The target is a phospholipid transport system transporter-binding protein from unclassified Candidatus Kentron, or possibly one domain of it.

Target sequence: MTETVANADLRAAGQGKFSLSGELTFASVPYLWRKGKYPFPDADRVALDLGEVTHSDSAGLALMLEWLRQSRIRSAALEFRNVPKQMLSLARTAGIDSLLRPSEPRINHPPMRKS

Starting minibinder: MSKDEKIVEKIVEEVLKGYPDYPDLGKIIYLFELLPNVDSAKIKRLIKKAMKKYIKLIKKELEQ

The two are predicted to dock like this:
């Protein structure tokens, strides 16, 4: 069987910024998952640019939610940027589009901590 | 039903009955990755149902 691939890639763009590209699907998300449950550094803020994501299914949404959950466990602010319209539409159907948008700050944030 | 399909069905049922808080995303994705030779229509539907439940549970957690 050819290893063609996971058509998705996560790369560092410096200073807590990351870029995700390709398709986020049941076929590709497992390869991203092998990088660990939370592939970002121990930093207070991480920005994840989704602008090069070409397509997503529910596996891609689930991965974004899992990374968001993991960021909150670590008291880190994970922000999604440039979420593609197709992905926002899928997220709206699943009732989670507000979780992918950069939105209003929470009034009673716990203090940010390095961990 | 083949032996492999019975194993997959049991794992999907475990995920659906799952941990009360956080079903294991890796198990759901791992099942889909491992089953290129199974009758994928029925098994893919079950895996997608498990993913939908996972998203629902995580949504609840994140909105609290």

All structures and changes in binding described here come from computation, not from experiment.

The substitution p.Pro23Ile seems not to matter for predicted binding. Neither proline nor isoleucine makes steady contact with the target from this binder loop. The binder's Leu62 loses its contact with target Leu65, at no apparent cost, and the starting design remains the parent sequence.

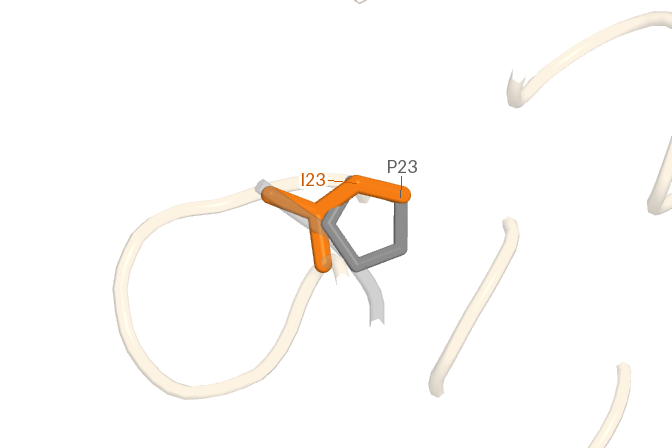
p.Pro23Ile, with no target residue near enough to draw; close-ups show old side chains in gray, new ones in orange and target residues in blue. In every panel, a dashed line is a polar contact in that particular model; the discussion ignores those that don't recur across predictions.

The p.Met51Asn + p.Leu62Asp variant is predicted to reduce affinity sharply. In the parent sequence, Met51 lies against target Phe26, Ser58, Ala59 and Ala62, while Leu62 nestles among target Leu65, Leu68, Arg69, Arg72 and Leu99. The variant cannot be placed on the target with confidence. Putting polar groups on two largely greasy patches is a plausible cause, though their shares cannot be separated.

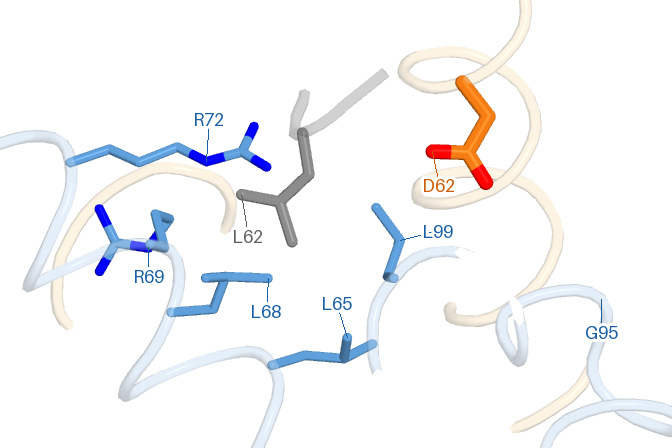
p.Leu62Asp, laid onto the earlier design's pose, near target Leu65, Leu68, Arg69, Arg72 and Leu99.

If p.Leu25Val + p.Tyr54Phe + p.Lys59Ala is made, binding is expected to be poorer. Leu25 reaches target Trp33, Ala62 and Glu66, but the shorter valine reaches only Trp33. Phe54 stays on target Ala62 without tyrosine's hydrogen bond to Glu66, and Ala59 keeps target Ile96 but loses Gly95. Each substitution trims the interface, so none can be singled out.

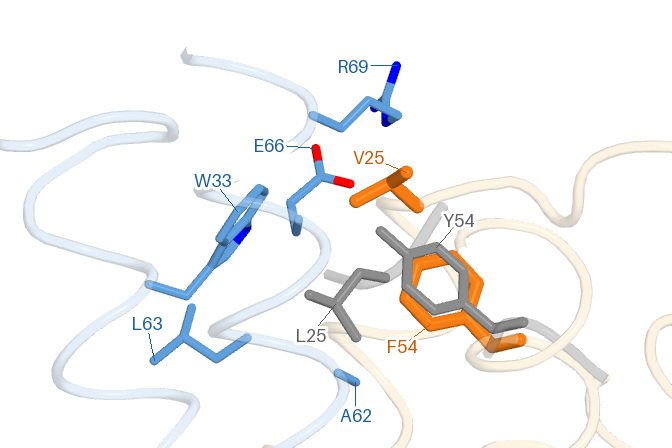
p.Leu25Val and p.Tyr54Phe beside target Trp33, Ala62 and Glu66.

With p.Leu25Phe + p.Met51Val, the target is predicted to find the binder a tighter partner. Phe25 keeps all of leucine's contacts and adds target Leu63, whereas Val51 retains only Ser58 of methionine's partners. The binder's Phe32 also picks up target Val29. My inference is that the ring fills the hydrophobic space beside Trp33 better, although it is not tested alone. This becomes the parent sequence.

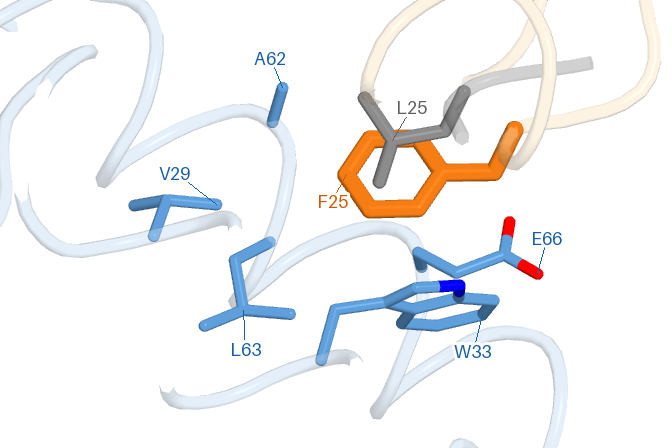
p.Leu25Phe among target Trp33, Ala62, Leu63 and Glu66.

Adding p.Tyr22Leu + p.Lys48Glu leaves the modelled hold on the target tighter. Leu22 still rests on target Arg69 but gives up the hydrogen bond that tyrosine makes to it. Position 48 has no steady contact here as either lysine or glutamate. The contacts do not explain the gain, and both substitutions carry forward.

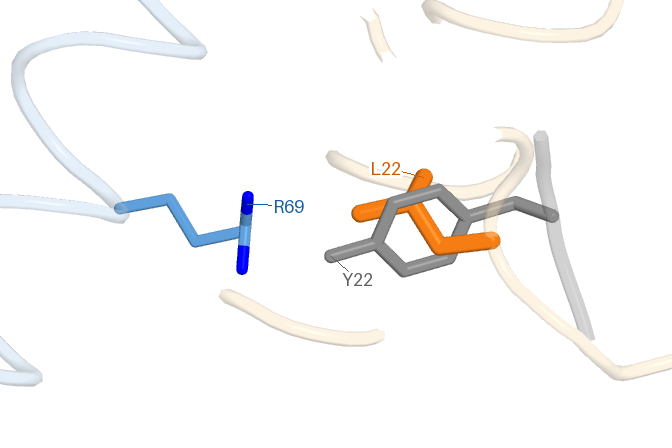
p.Tyr22Leu next to target Arg69.

The pair p.Ile47Leu + p.Ile58Met seems to hurt predicted binding. Position 47 is off the target before and after, and Met58 touches the same target residues as isoleucine, Leu65 and Arg69. The binder's Ile55 gains target Ser58 and Ile96, while its Glu61 loses Arg69. These mixed shifts offer no clear explanation.

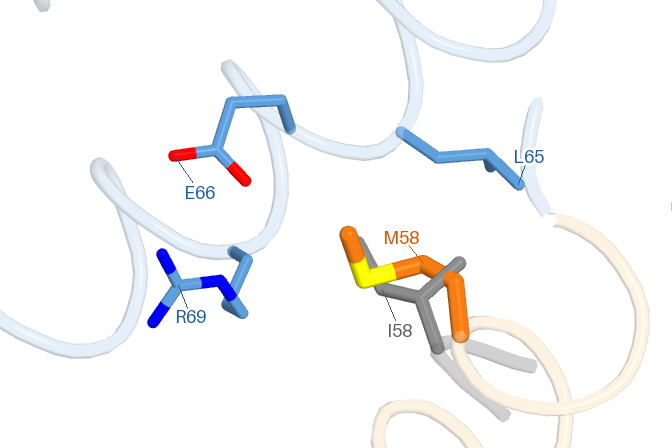
p.Ile58Met near target Leu65, Glu66 and Arg69.

The p.Phe32Met + p.Ile58Met variant is computed to be affinity-neutral. Met32 covers the same target residues as the ring does: Phe26, Val29, Pro30 and Ala59. Met58 stays on target Leu65 and trades Arg69 for Glu66. A flexible nonpolar chain appears to be an adequate stand-in at both sites, but the parent sequence is kept.

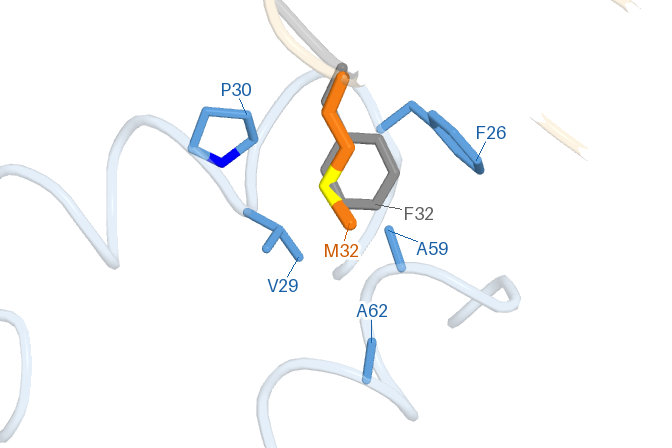
p.Phe32Met against target Phe26, Val29, Pro30 and Ala59.

If p.Asn37Asp is made, the prediction is for poorer binding. Neither residue touches the target steadily, and the only contact lost is between binder Tyr54 and target Ala62. The new negative charge may act indirectly, but the contacts leave the cause open.

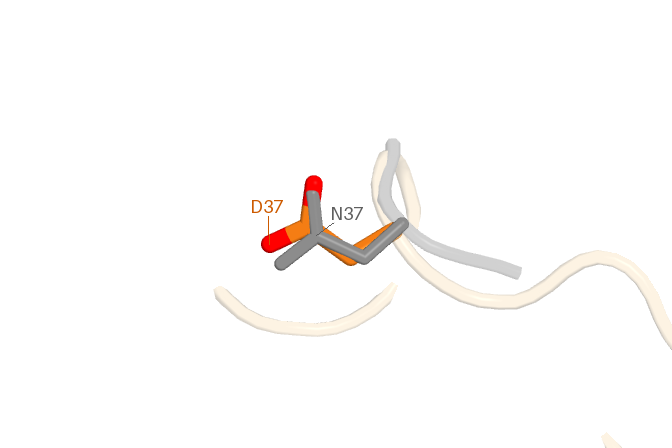
p.Asn37Asp, with no target residue close enough to draw.

Engineering in p.Val8Ala is expected to give the target a tighter partner. This position in the binder's first helix has no steady target contact either way. Alanine favors helices more than valine does, so the benefit may lie in the binder's own fold. Ala8 joins the parent sequence.

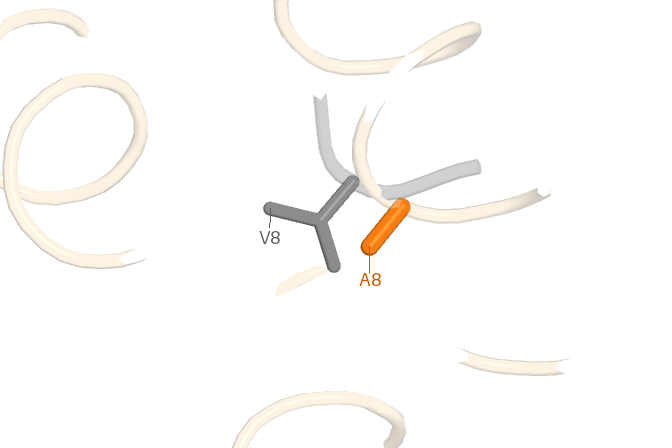
p.Val8Ala, with no target residue within drawing range.

The substitution p.Tyr54Gln leaves the predicted hold far looser. Tyr54, in the third helix, hydrogen-bonds to target Glu66, whereas glutamine makes no steady contact. A new salt bridge from binder Glu61 to target Arg69 does not compensate. Either the hydrogen bond or the bulk of the ring could be what is missed.

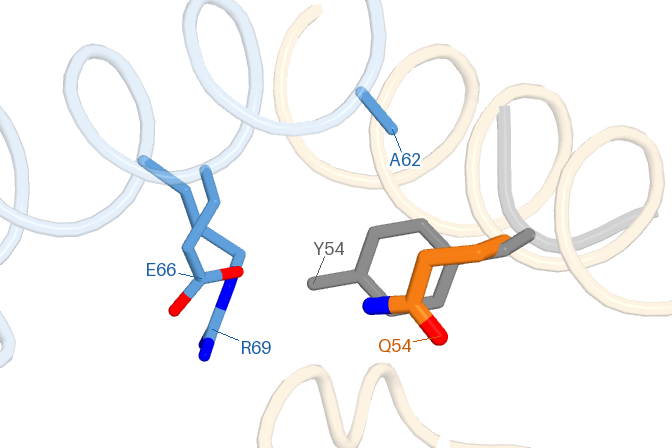
p.Tyr54Gln near target Ala62, Glu66 and Arg69.

The combination p.Ile29Val + p.Phe32Met + p.Tyr54Phe seems to help predicted binding. The binder's new Val29 keeps target Pro30 and Trp33 but loses the target's own Val29, and Met32 preserves all of phenylalanine's contacts. Phe54 exchanges the hydrogen bond to target Glu66 for contact with Ala62. No single substitution can take the credit, but that bond looks dispensable, which suggests that glutamine fails for want of the ring. All three enter the parent sequence.

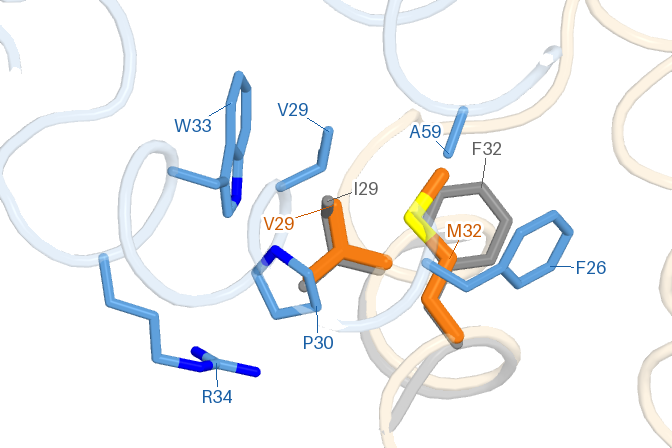
p.Phe32Met and p.Ile29Val facing target Phe26, Val29, Pro30, Trp33 and Ala59.

The p.Lys52Tyr + p.Ile58Gln variant is modelled as strongly affinity-reducing. Lys52 only grazes target Ser58, while tyrosine settles on Ser58 and Ala94. Gln58 keeps target Leu65 and Arg69 and hydrogen-bonds to Glu66, but binder Leu22 loses Arg69. Extra contacts evidently guarantee nothing. A polar amide may suit Leu65 poorly, or the tyrosine may crowd the interface.

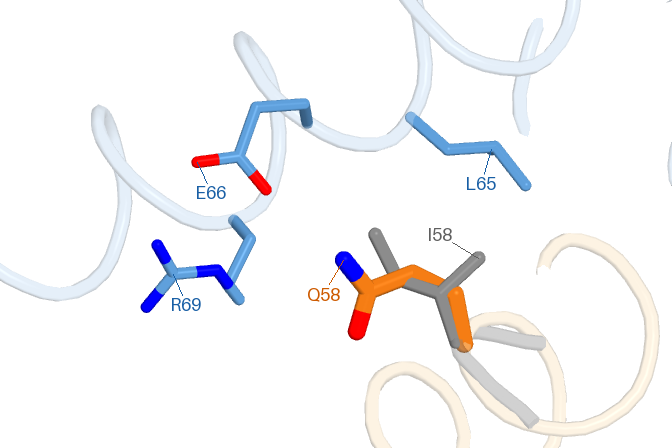
p.Ile58Gln beside target Leu65, Glu66 and Arg69.

If p.Leu22Tyr + p.Glu48Leu + p.Leu62Met is made, binding is predicted to be poorer. Tyr22 adds hydrogen bonds to target Glu66 and Arg69, and Leu48 touches target Phe26, as glutamate now does. Met62 loses target Leu65 and the backbone hydrogen bond to Arg72. Leucine may fit that site better, though the variant also undoes both halves of an earlier favorable pair.

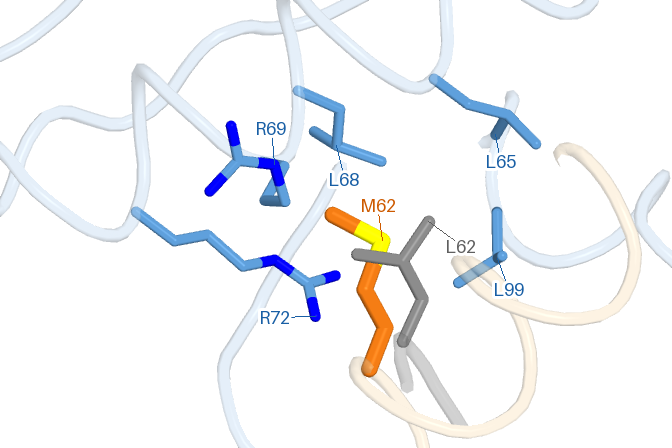
p.Leu62Met among target Leu65, Leu68, Arg69, Arg72 and Leu99.

Given p.Glu61Leu + p.Leu62Lys, the target is expected to find the binder a looser partner. Leu61 drops glutamate's contact with target Arg69. Lys62 holds on to only Leu68 and Leu99 of the target, and brings its positive charge close to Arg72. Lost packing and repulsion are both plausible costs.

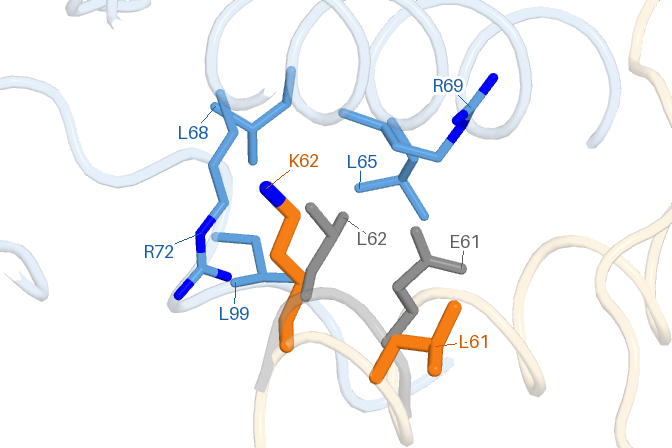
p.Leu62Lys and p.Glu61Leu near target Leu65, Leu68, Arg69, Arg72 and Leu99.

Introducing p.Leu35Val + p.Val51Gln leaves the computed hold much looser. Val35 touches target Phe26 just as leucine does. Val51 sits on target Phe26 and Ser58 in the parent sequence, but glutamine merely brushes Ser58. Together with the earlier asparagine, this suggests that position 51 should stay nonpolar, although neither amide is tested alone.

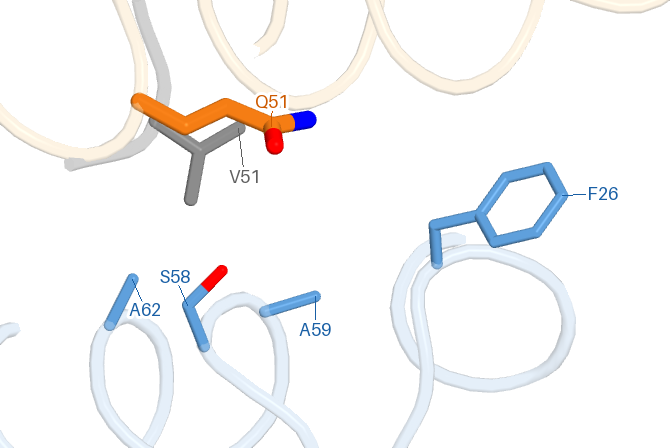
p.Val51Gln near target Phe26, Ser58, Ala59 and Ala62.

The set p.Met32Tyr + p.Ile55Asn + p.Gln64Leu seems to hurt predicted binding badly. Tyr32 keeps methionine's partners, and position 64 stays off the target. Ile55 lies on target Ser58 and Ala62, while asparagine keeps only Ala62. Since phenylalanine fits at 32, the ring itself is an unlikely culprit. Burying the tyrosine hydroxyl or the asparagine amide could be the problem.

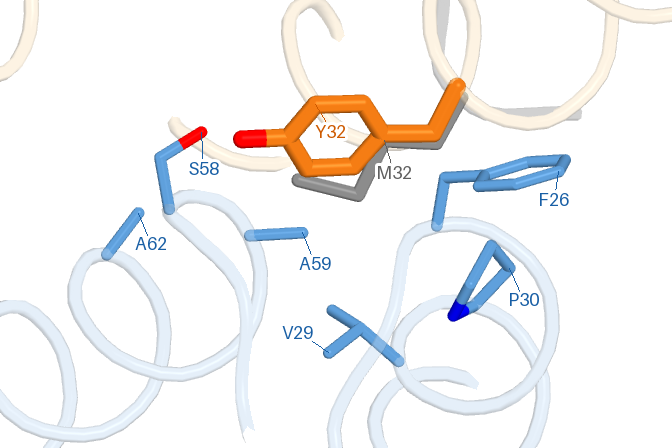
p.Met32Tyr against target Phe26, Val29, Pro30 and Ala59.

The p.Phe54Arg + p.Ile55Ser variant is predicted to lower affinity. Arg54 gives up target Ala62 and forms a salt bridge with Glu66, but also approaches the like-charged Arg69. Ser55 only skims target Ala62, Leu65 and Ile96. The salt bridge apparently cannot make up for removing two hydrophobic side chains.

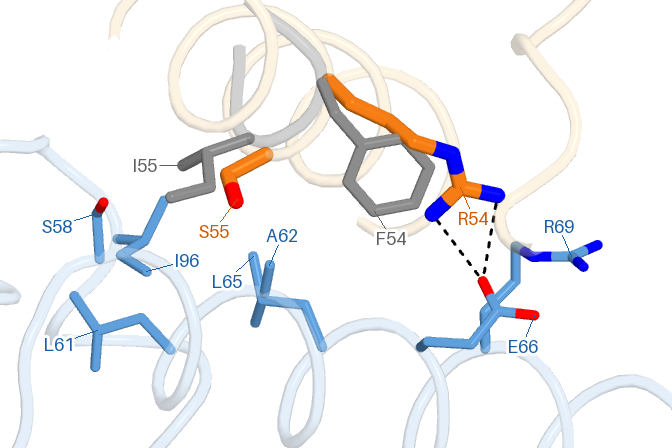
p.Ile55Ser and p.Phe54Arg near target Ser58, Ala62, Leu65, Glu66, Arg69 and Ile96.

If p.Glu61Ile is made, binding is expected to be comparable. Isoleucine loses glutamate's contact with target Arg69, so that contact seems to contribute little. This points to Lys62 as the likelier cause of the earlier p.Glu61Leu + p.Leu62Lys result. The parent sequence is unchanged.

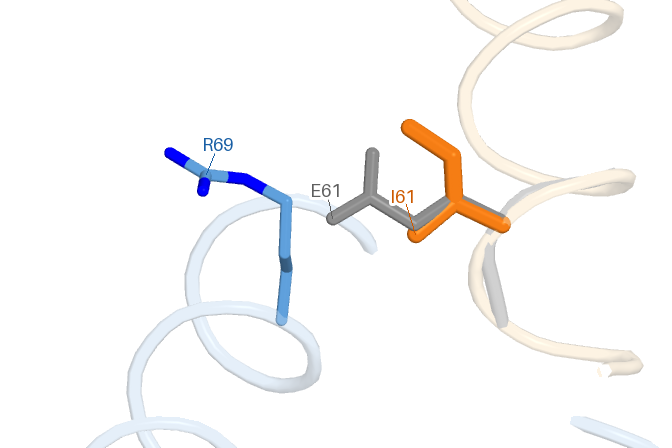
p.Glu61Ile beside target Arg69.

The best design overall carries p.Val8Ala + p.Tyr22Leu + p.Leu25Phe + p.Ile29Val + p.Phe32Met + p.Lys48Glu + p.Met51Val + p.Tyr54Phe. It is predicted to bind far better than the starting design, with a confidently modelled interface.

Final sequence: MSKDEKIAEKIVEEVLKGYPDLPDFGKIVYLMELLPNVDSAKIKRLIEKAVKKFIKLIKKELEQ

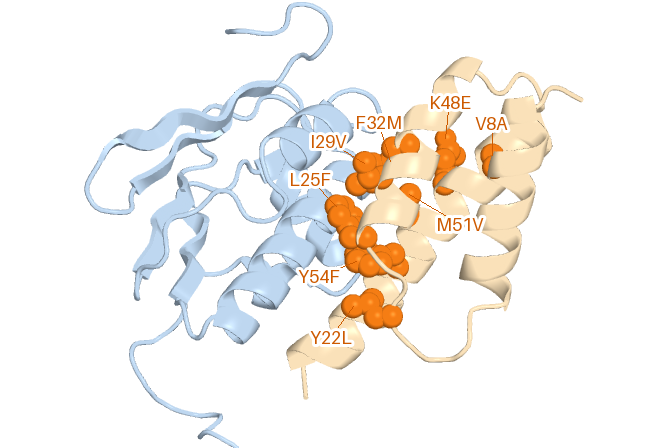
The final complex, with the target in pale blue, the binder in pale orange and side chains that differ from the start as orange spheres.

For this target, the predictions favor a mostly nonpolar face on the binder's second and third helices. On the second, they favor phenylalanine at 25 against target Trp33 and Leu63, a branched aliphatic residue at 29, and methionine or phenylalanine at 32 over target Phe26 and Pro30. On the third, they favor nonpolar residues at 51, 55 and 58 along target Phe26, Ser58, Ala62 and Leu65, an aromatic ring at 54, and leucine at 62 among target Leu65, Leu68 and Leu99. Binder Glu33 keeps its salt bridge to target Arg34 but is never varied, while positions 23 and 61 tolerate isoleucine.

The predictions disfavor polar or charged replacements at 51, 54, 55, 58 and 62, and aspartate at 37. They also give no reason to trade packing for hydrogen bonds or salt bridges to target Glu66 and Arg69. Most of these preferences come from combined substitutions, so the overall pattern is firmer than any single assignment.